The target is a SnoaL-like domain-containing protein.

Target sequence: MSNLETAKAMIAAYNAQDVDTYVSYMTDDACEANYRGDVVREGKEGTRSGLAAAFARWPQNHAEIKDAQQVGTYVLMREHVTRGPATDGSPLVEPFDVVAVYSFEGDKCSRVEFIR

Starting nanobody, numbered sequentially along the chain: QVQLQESGGGLVQAGGSLRLSCAASGGTSSLYYMAWFRQAPGKAREFAAGIRVKSGRTDYEDSVKGRFTISRDNAKNTMYLQMNSLKPEDTAVYYCAAVTGGADIFINYPEFMRYWGKGTQVTVSS

Computed backbone of the complex, before any changes:
């Protein structure tokens, strides 16, 4: 699979709330950060715990791919995210757009950076 | 079930210092991330500083870097914000916030916090 196809498969796993499949595309030391910010989710396990918590809190969470492009070992993806109702009664999160930049080392994602 | 109580706010001259505290109680064993947000009159509630409970890793909003220091006493379940070189634009209600379980990637946005304190007023006079 190309890196573009892998990033799309990661979004498909995300939308299925399939944490194990999502992180299977990542390197063990992969990290997630906001663009130009510090790492928020460290390692494959940081992503696993973060996604598990998000899916438990927002079971209808969904990311729609609006645009996706590959440049070298990077995939740039504009996503429209809807969280839906929270299980804890907190206020509805308004839908939002984000650009995610997926960095690849071979066929595995080693870093995701988010621009919002 | 986590309850957050801020203290330490007040009136201070520009250039001065304040130390805010946020005591956490209730189901605190699963605390993952704690943060300070602030809300100036007529503005949205905005991130100021945050800390990961386990690792102690910190993050700061750009306008407070180098002036504010966030820390946590794990034994007391209390988070602190040391605010130095205070400016009139730092005037706001400061809110303690927390999440349990794991971080959303957008952890520095108020809509992704789970638990909130009632806030403490900080007023910086010129």
């Amino acid at each position: 699979m190309s890196n573009l196809e892998t990033a799309k498969a990661m979004i498909a796993a995300y939308n299925a709330q399939d944490v194990d499949t999502y992180v299977s595309y990542m390197t063990d030391d992969a990290c997630e950060a906001n663009y130009r910010g510090d790492v928020v989710r460290e390692g494959k396990e940081g992503t696993r715990s973060g996604l598990a918590a998000a899916f438990a809190r927002w079971p209808q969470n969904h990311a729609e791919i609006k645009d996706a492009q590959q440049v070298g070992t990077y995939v740039l993806m504009r996503e429209h995210v809807t969280r839906g109702p929270a299980t804890d009664g907190s206020p509805l999160v308004e839908p939002f757009d984000v650009v995610a930049v997926y960095s690849f080392e071979g066929d595995k994602c080693s870093r995701v950076e988010f621009i919002r | 079930q986590v309850q957050l109580q801020e203290s330490g706010g007040g009136l201070v001259q520009a250039g001065g210092s304040l130390r805010l505290s946020c005591a956490a109680s209730g189901g605190t064993s699963s605390l993952y991330y704690m943060a300070w947000f602030r809300q100036a009159p007529g503005k949205a509630r905005e991130f100021a500083a945050g800390i990961r409970v386990k690792s102690g890793r910190t993050d700061y909003e750009d306008s407070v870097k180098g002036r504010f220091t966030i820390s946590r006493d794990n034994a007391k379940n209390t988070m602190y914000l040391q605010m130095n070189s205070l400016k009139p634009e730092d005037t706001a209600v400061y809110y303690c916030a927390a999440v349990t379980g794991g971080a959303d990637i957008f952890i520095n946005y108020p809509e992704f916090m789970r638990y909130w304190g009632k806030g403490t007023q900080v007023t910086v006079s010129s």

All structures and binding effects described here are computed predictions, not measurements.

Step 1. The starting nanobody is the reference, and its D104, in CDR3, forms a salt bridge with target R83. Is binding worse or better with D to A at position 104?

Prediction: Far worse. No reliable binding pose emerges, probably because alanine cannot pair with the arginine.

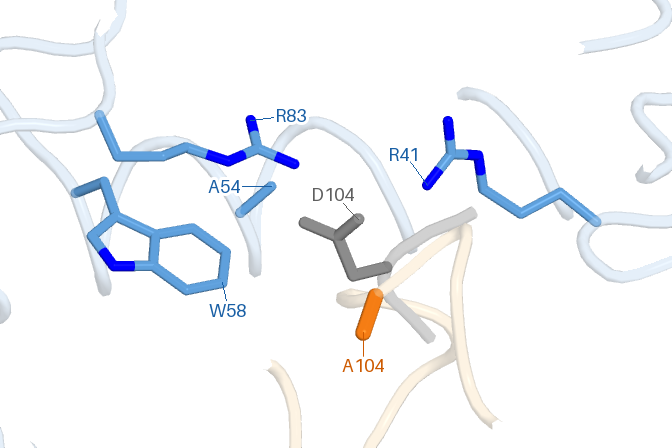
D to A at position 104, with the old side chain gray, the new one orange and target R41, A54, W58 and R83 blue. The close-ups each come from a single predicted structure, whose polar contacts are dashed; the text follows the consensus of the predictions, so the two can differ.

Step 2. Binder I105, in CDR3, rests against target E32, A33, V40 and F114, and its backbone hydrogen-bonds to N34. What verdict would you give I to Y at position 105?

Prediction: Very unfavourable; expected binding drops sharply. The complex cannot be modelled with confidence, and the bulky, hydroxyl-tipped ring may not fit.

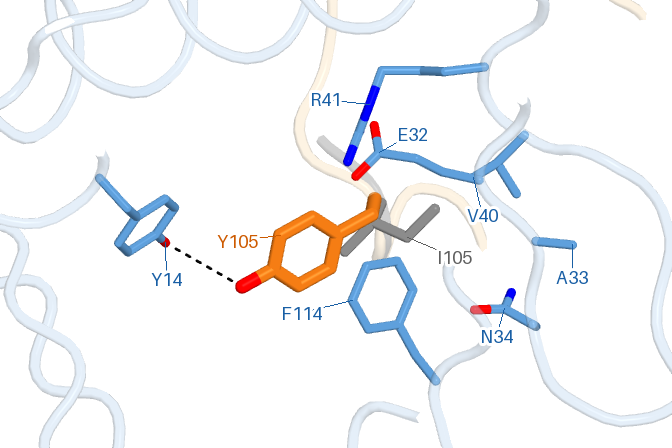
I to Y at position 105, beside target E32, A33, V40 and F114.

Step 3. Binder F112, in CDR3, contacts target W58, R83, V93 and F96, with a backbone hydrogen bond to target R57. How does F to V at position 112 alter the interaction?

Prediction: It is enhanced, and this design becomes the reference. Valine keeps the backbone bond but gives up the ring's contacts. Binder I105 now touches target R41, and binder Y109 hydrogen-bonds to the backbone of target R116. A smaller residue may let the loop settle better.

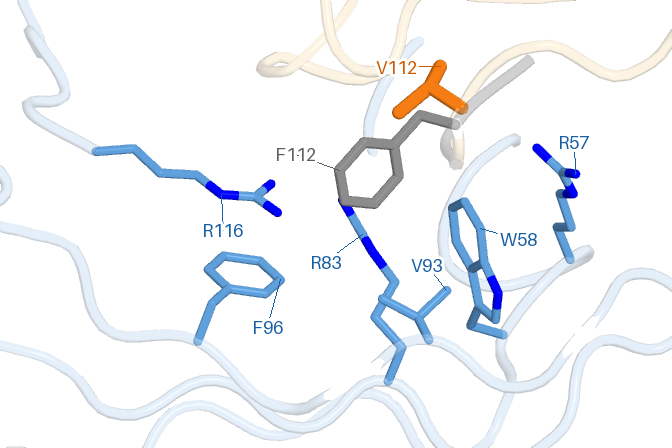
F to V at position 112, among target R57, W58, R83, V93 and F96.

Step 4. Binder G102, in CDR3, only grazes target S49, G50 and A53. Is binding worse or better with G to L at position 102?

Prediction: Worse. Leucine meets target V40 and R41, and binder D104 reaches target W58, but binder A103 loses its backbone hydrogen bond to target R41. A large side chain seems to displace the loop, so glycine stays.

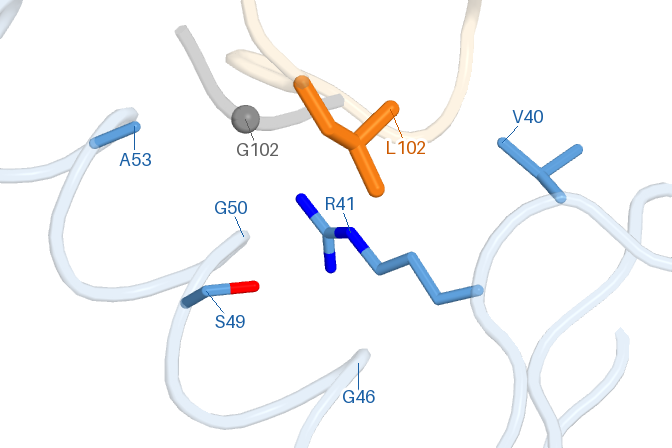
G to L at position 102, near target V40, R41, S49 and A53.

Step 5. Binder R114, in CDR3, lies against target D88 and forms a salt bridge with it. How would you judge R to L at position 114?

Prediction: Neutral; modelled binding is roughly flat, and the reference keeps arginine. Leucine leans on target R57 instead, which may offset the lost charge pair.

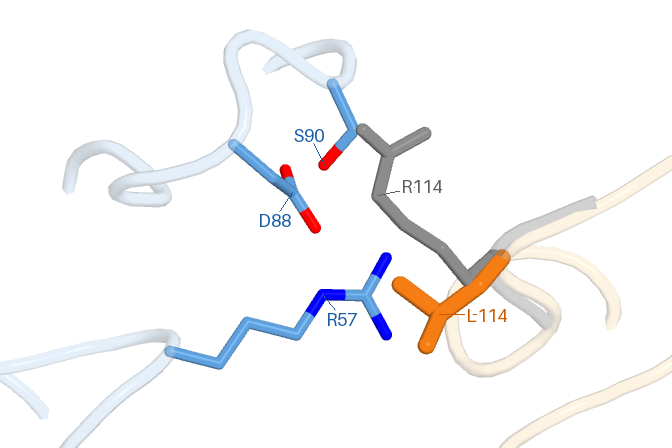
R to L at position 114, with target R57, D88 and S90.

Step 6. Binder E111, in CDR3, touches target V93 and forms a salt bridge with target R116. What does E to V at position 111 do to the interaction?

Prediction: It is greatly diminished, and no dependable pose is found. The likely cause is that valine offers R116 no negative charge.

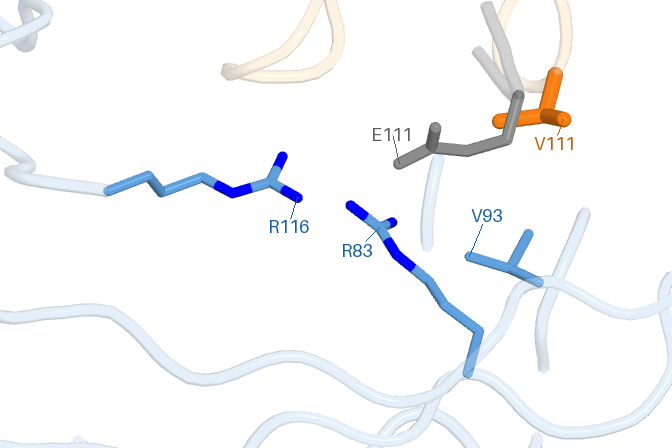
E to V at position 111, with target R83, V93 and R116.

Step 7. The reference retains E111, paired with target R116. Does binding fall or rise with E to N at position 111?

Prediction: It falls steeply, and the binder's placement is again uncertain. Asparagine is polar but shorter and neutral, suggesting that polarity alone is insufficient.

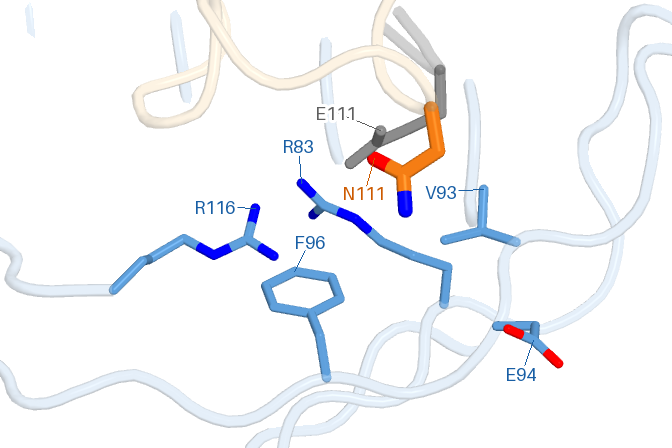
E to N at position 111, near target R83, V93, F96 and R116.

Step 8. Binder F106, in CDR3, nestles against target F96, V98, F114 and R116. What is your verdict on F to D at position 106?

Prediction: Very unfavourable; computed binding goes far down, with no convincing pose. A small, charged group probably suits this largely hydrophobic patch poorly, despite the nearby arginine.

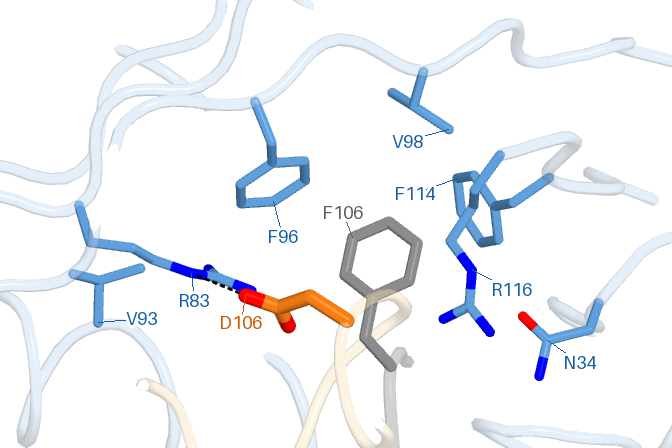
F to D at position 106, facing target F96, V98, F114 and R116.

Step 9. Binder I105 contacts target E32, A33, V40, R41 and F114, with its backbone bonded to N34. How does I to L at position 105 affect the interaction?

Prediction: It is much weaker. Leucine retains only target V40, R41 and F114. Binder D104 switches its salt bridge from target R83 to R41, while binder A103 and I107 lose their respective contacts with target R41 and V40. Isoleucine's branching apparently helps position its neighbours.

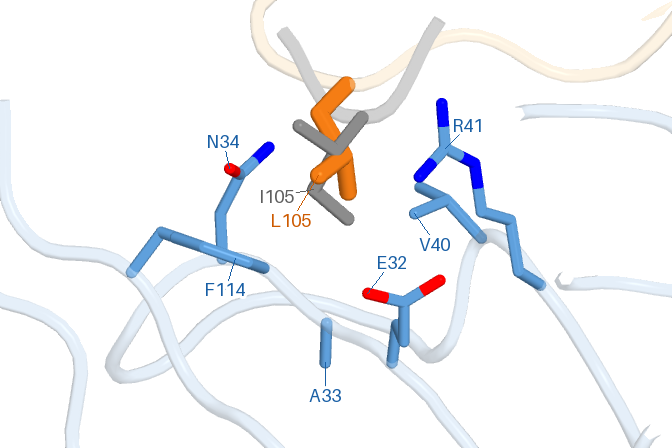
I to L at position 105, among target E32, N34, V40, R41 and F114.

Step 10. The ring of binder F106 spans target F96, V98, F114 and R116. Is binding worse or better with F to L at position 106?

Prediction: Far worse. Leucine reaches only target F96 and R116, and binder I105 trades target E32, A33 and V40 for F96. The patch seems to need the ring's breadth as well as its hydrophobicity.

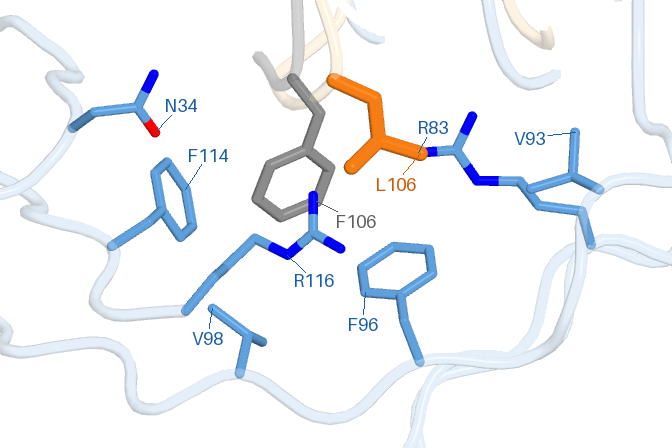
F to L at position 106, beside target F96, V98, F114 and R116.

Step 11. Binder D104 still pairs with target R83. How would you rate D to N at position 104?

Prediction: Very unfavourable; expected binding declines sharply. Asparagine merely brushes R83 and nearby target residues. Binder A103 gains contact with target V40, while binder I105 loses target A33. Since the side chain's size hardly changes, the missing charge is the likely cause.

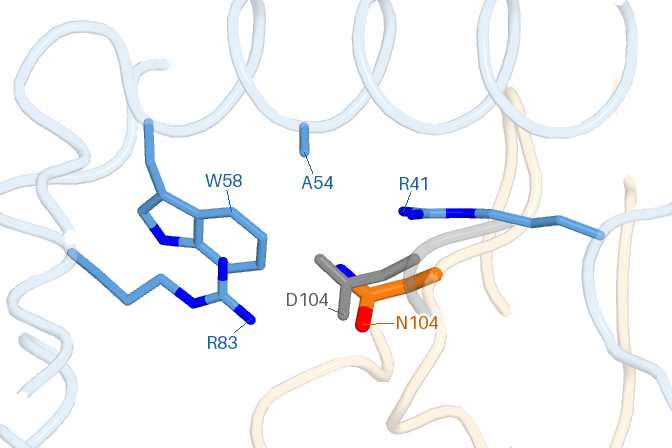
D to N at position 104, with target R41, A54, W58 and R83.

Step 12. Binder Y32, in CDR1, makes only glancing contact with target V40. How does Y to F at position 32 change the interaction?

Prediction: It is enhanced, and the mutation joins V112 in the reference. Phenylalanine, lacking the hydroxyl, has no consistent target contact. Binder I107 leaves target V40, and binder Y109 loses its hydrogen bond to the backbone of target R116. These contacts do not explain the gain.

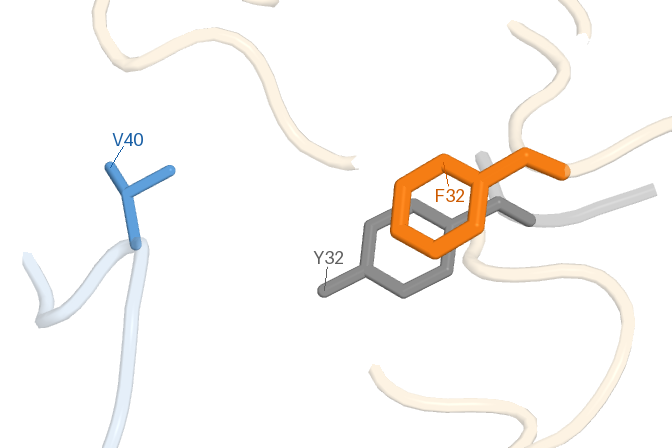
Y to F at position 32, with target V40.

Step 13. Binder G102 now just skims target A53. Is binding weaker or stronger with G to R at position 102?

Prediction: Weaker. Arginine touches and hydrogen-bonds to target S49. In CDR2, binder R52 shifts its bond from the backbone of target V40 to V39, and binder R57 exchanges its bond to V39 for a salt bridge with target D38. Again, added bulk may unsettle the fit.

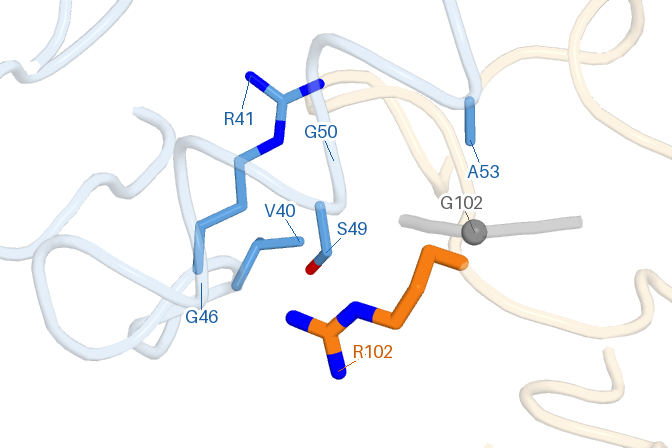
G to R at position 102, near target V40, S49, G50 and A53.

Step 14. In the current reference, F106 touches target N34 as well as F96, V98, F114 and R116. What verdict does F to L at position 106 earn in this setting?

Prediction: Very unfavourable; modelled binding drops steeply. Leucine again holds only target F96 and R116. Although binder A103 and V112 gain contacts, binder I105 loses target E32, A33 and its bond to N34, suggesting that the ring also supports its neighbour.

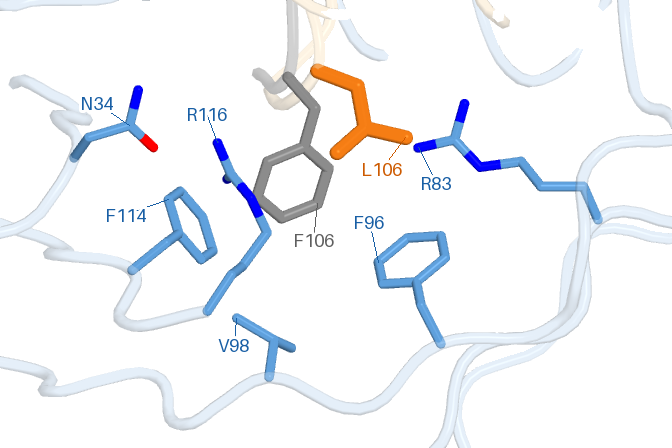
F to L at position 106, among target N34, F96, V98, F114 and R116.

Step 15. Binder E111 maintains its contact with target V93 and its salt bridge to R116. How does E to Y at position 111 alter the interaction?

Prediction: It is greatly diminished. Tyrosine lies against target W58 and V93 and hydrogen-bonds to R83 and R116, while its backbone bonds to target R57. These additions apparently cannot replace the charge pair.

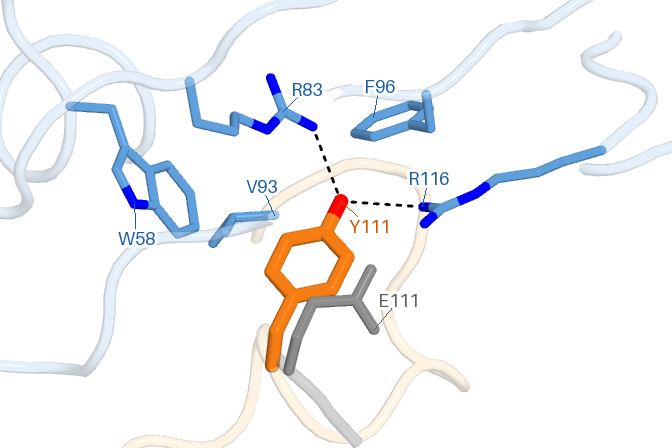
E to Y at position 111, beside target W58, R83, V93 and R116.

Step 16. Glutamine closely matches the shape of binder E111, the partner of target R116. Is binding worse or better with E to Q at position 111?

Prediction: Far worse, with no trustworthy pose. Because length is preserved, this result points most directly to a need for negative charge.

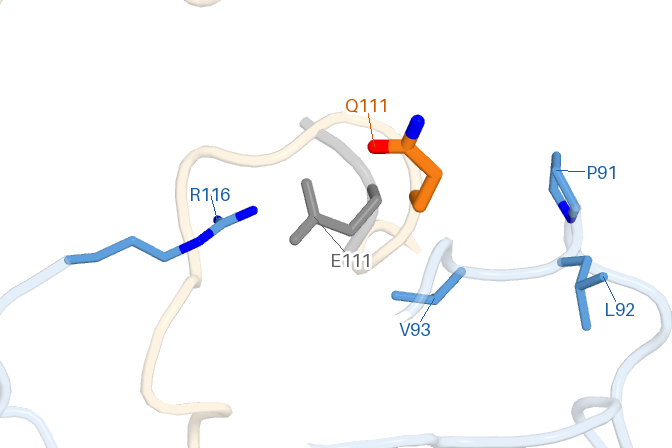
E to Q at position 111, with target P91, L92, V93 and R116.

Step 17. Binder G101, in CDR3, scarcely reaches target A53. How would you judge G to L at position 101?

Prediction: Very unfavourable; computed binding falls a long way. Leucine finds no stable target partner. Some contacts form elsewhere, but binder R52 and R57 lose their hydrogen bonds to the target backbone at V40 and V39. Glycine may permit a loop shape that leucine disfavours.

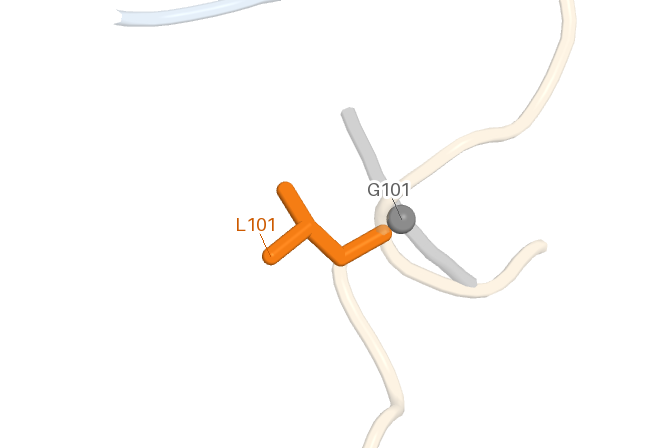
G to L at position 101, with the old binder laid onto the new pose and no target residue near enough to draw.

Step 18. Binder Y109, in CDR3, rests on target R116. What happens to the interaction with Y to W at position 109?

Prediction: It is much diminished. Tryptophan touches target F96 and R116, but R116 loses both its contact with binder F106 and its salt bridge with binder E111. The larger ring probably disturbs this cluster.

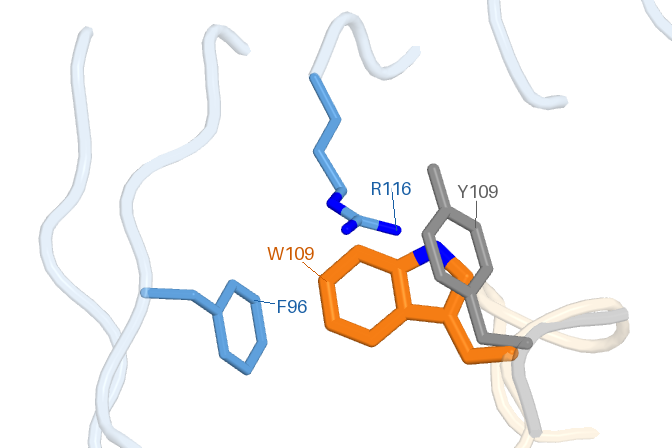
Y to W at position 109, next to target F96 and R116.

The best design carries F to V at position 112 and Y to F at position 32. It has a confidently modelled interface and is predicted to bind far better than the starting nanobody.

Final sequence: QVQLQESGGGLVQAGGSLRLSCAASGGTSSLFYMAWFRQAPGKAREFAAGIRVKSGRTDYEDSVKGRFTISRDNAKNTMYLQMNSLKPEDTAVYYCAAVTGGADIFINYPEVMRYWGKGTQVTVSS

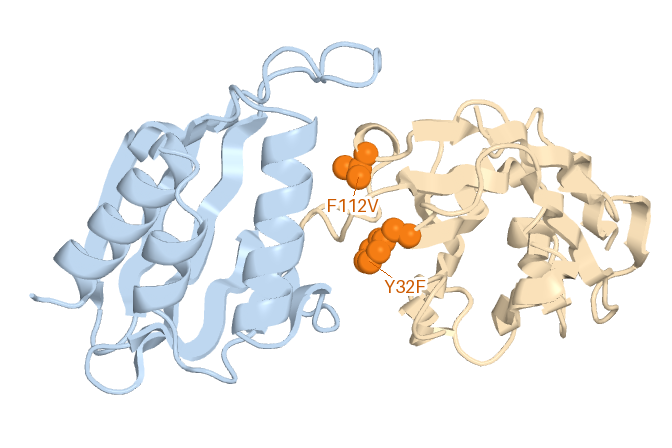
The final complex, with the target pale blue, the binder pale orange and the side chains that differ from the start as orange spheres.

For this target, the predictions favour an interface carried mainly by CDR3. Two acidic binder residues, D104 and E111, pair with target R83 and R116. Between them, binder I105 fits a branched side chain against target E32, A33, V40 and F114, and binder F106 lays an aromatic ring across target F96, V98 and F114. Even close substitutes, neutral amides for the acids or leucine for either hydrophobic residue, sharply reduce predicted binding.

Elsewhere on the binder, the predictions favour the smaller valine at 112 and phenylalanine at 32, while 114 accepts arginine or leucine about equally. They argue against bulky replacements for G101 and G102 and against tryptophan at 109, where new contacts come at the expense of existing ones.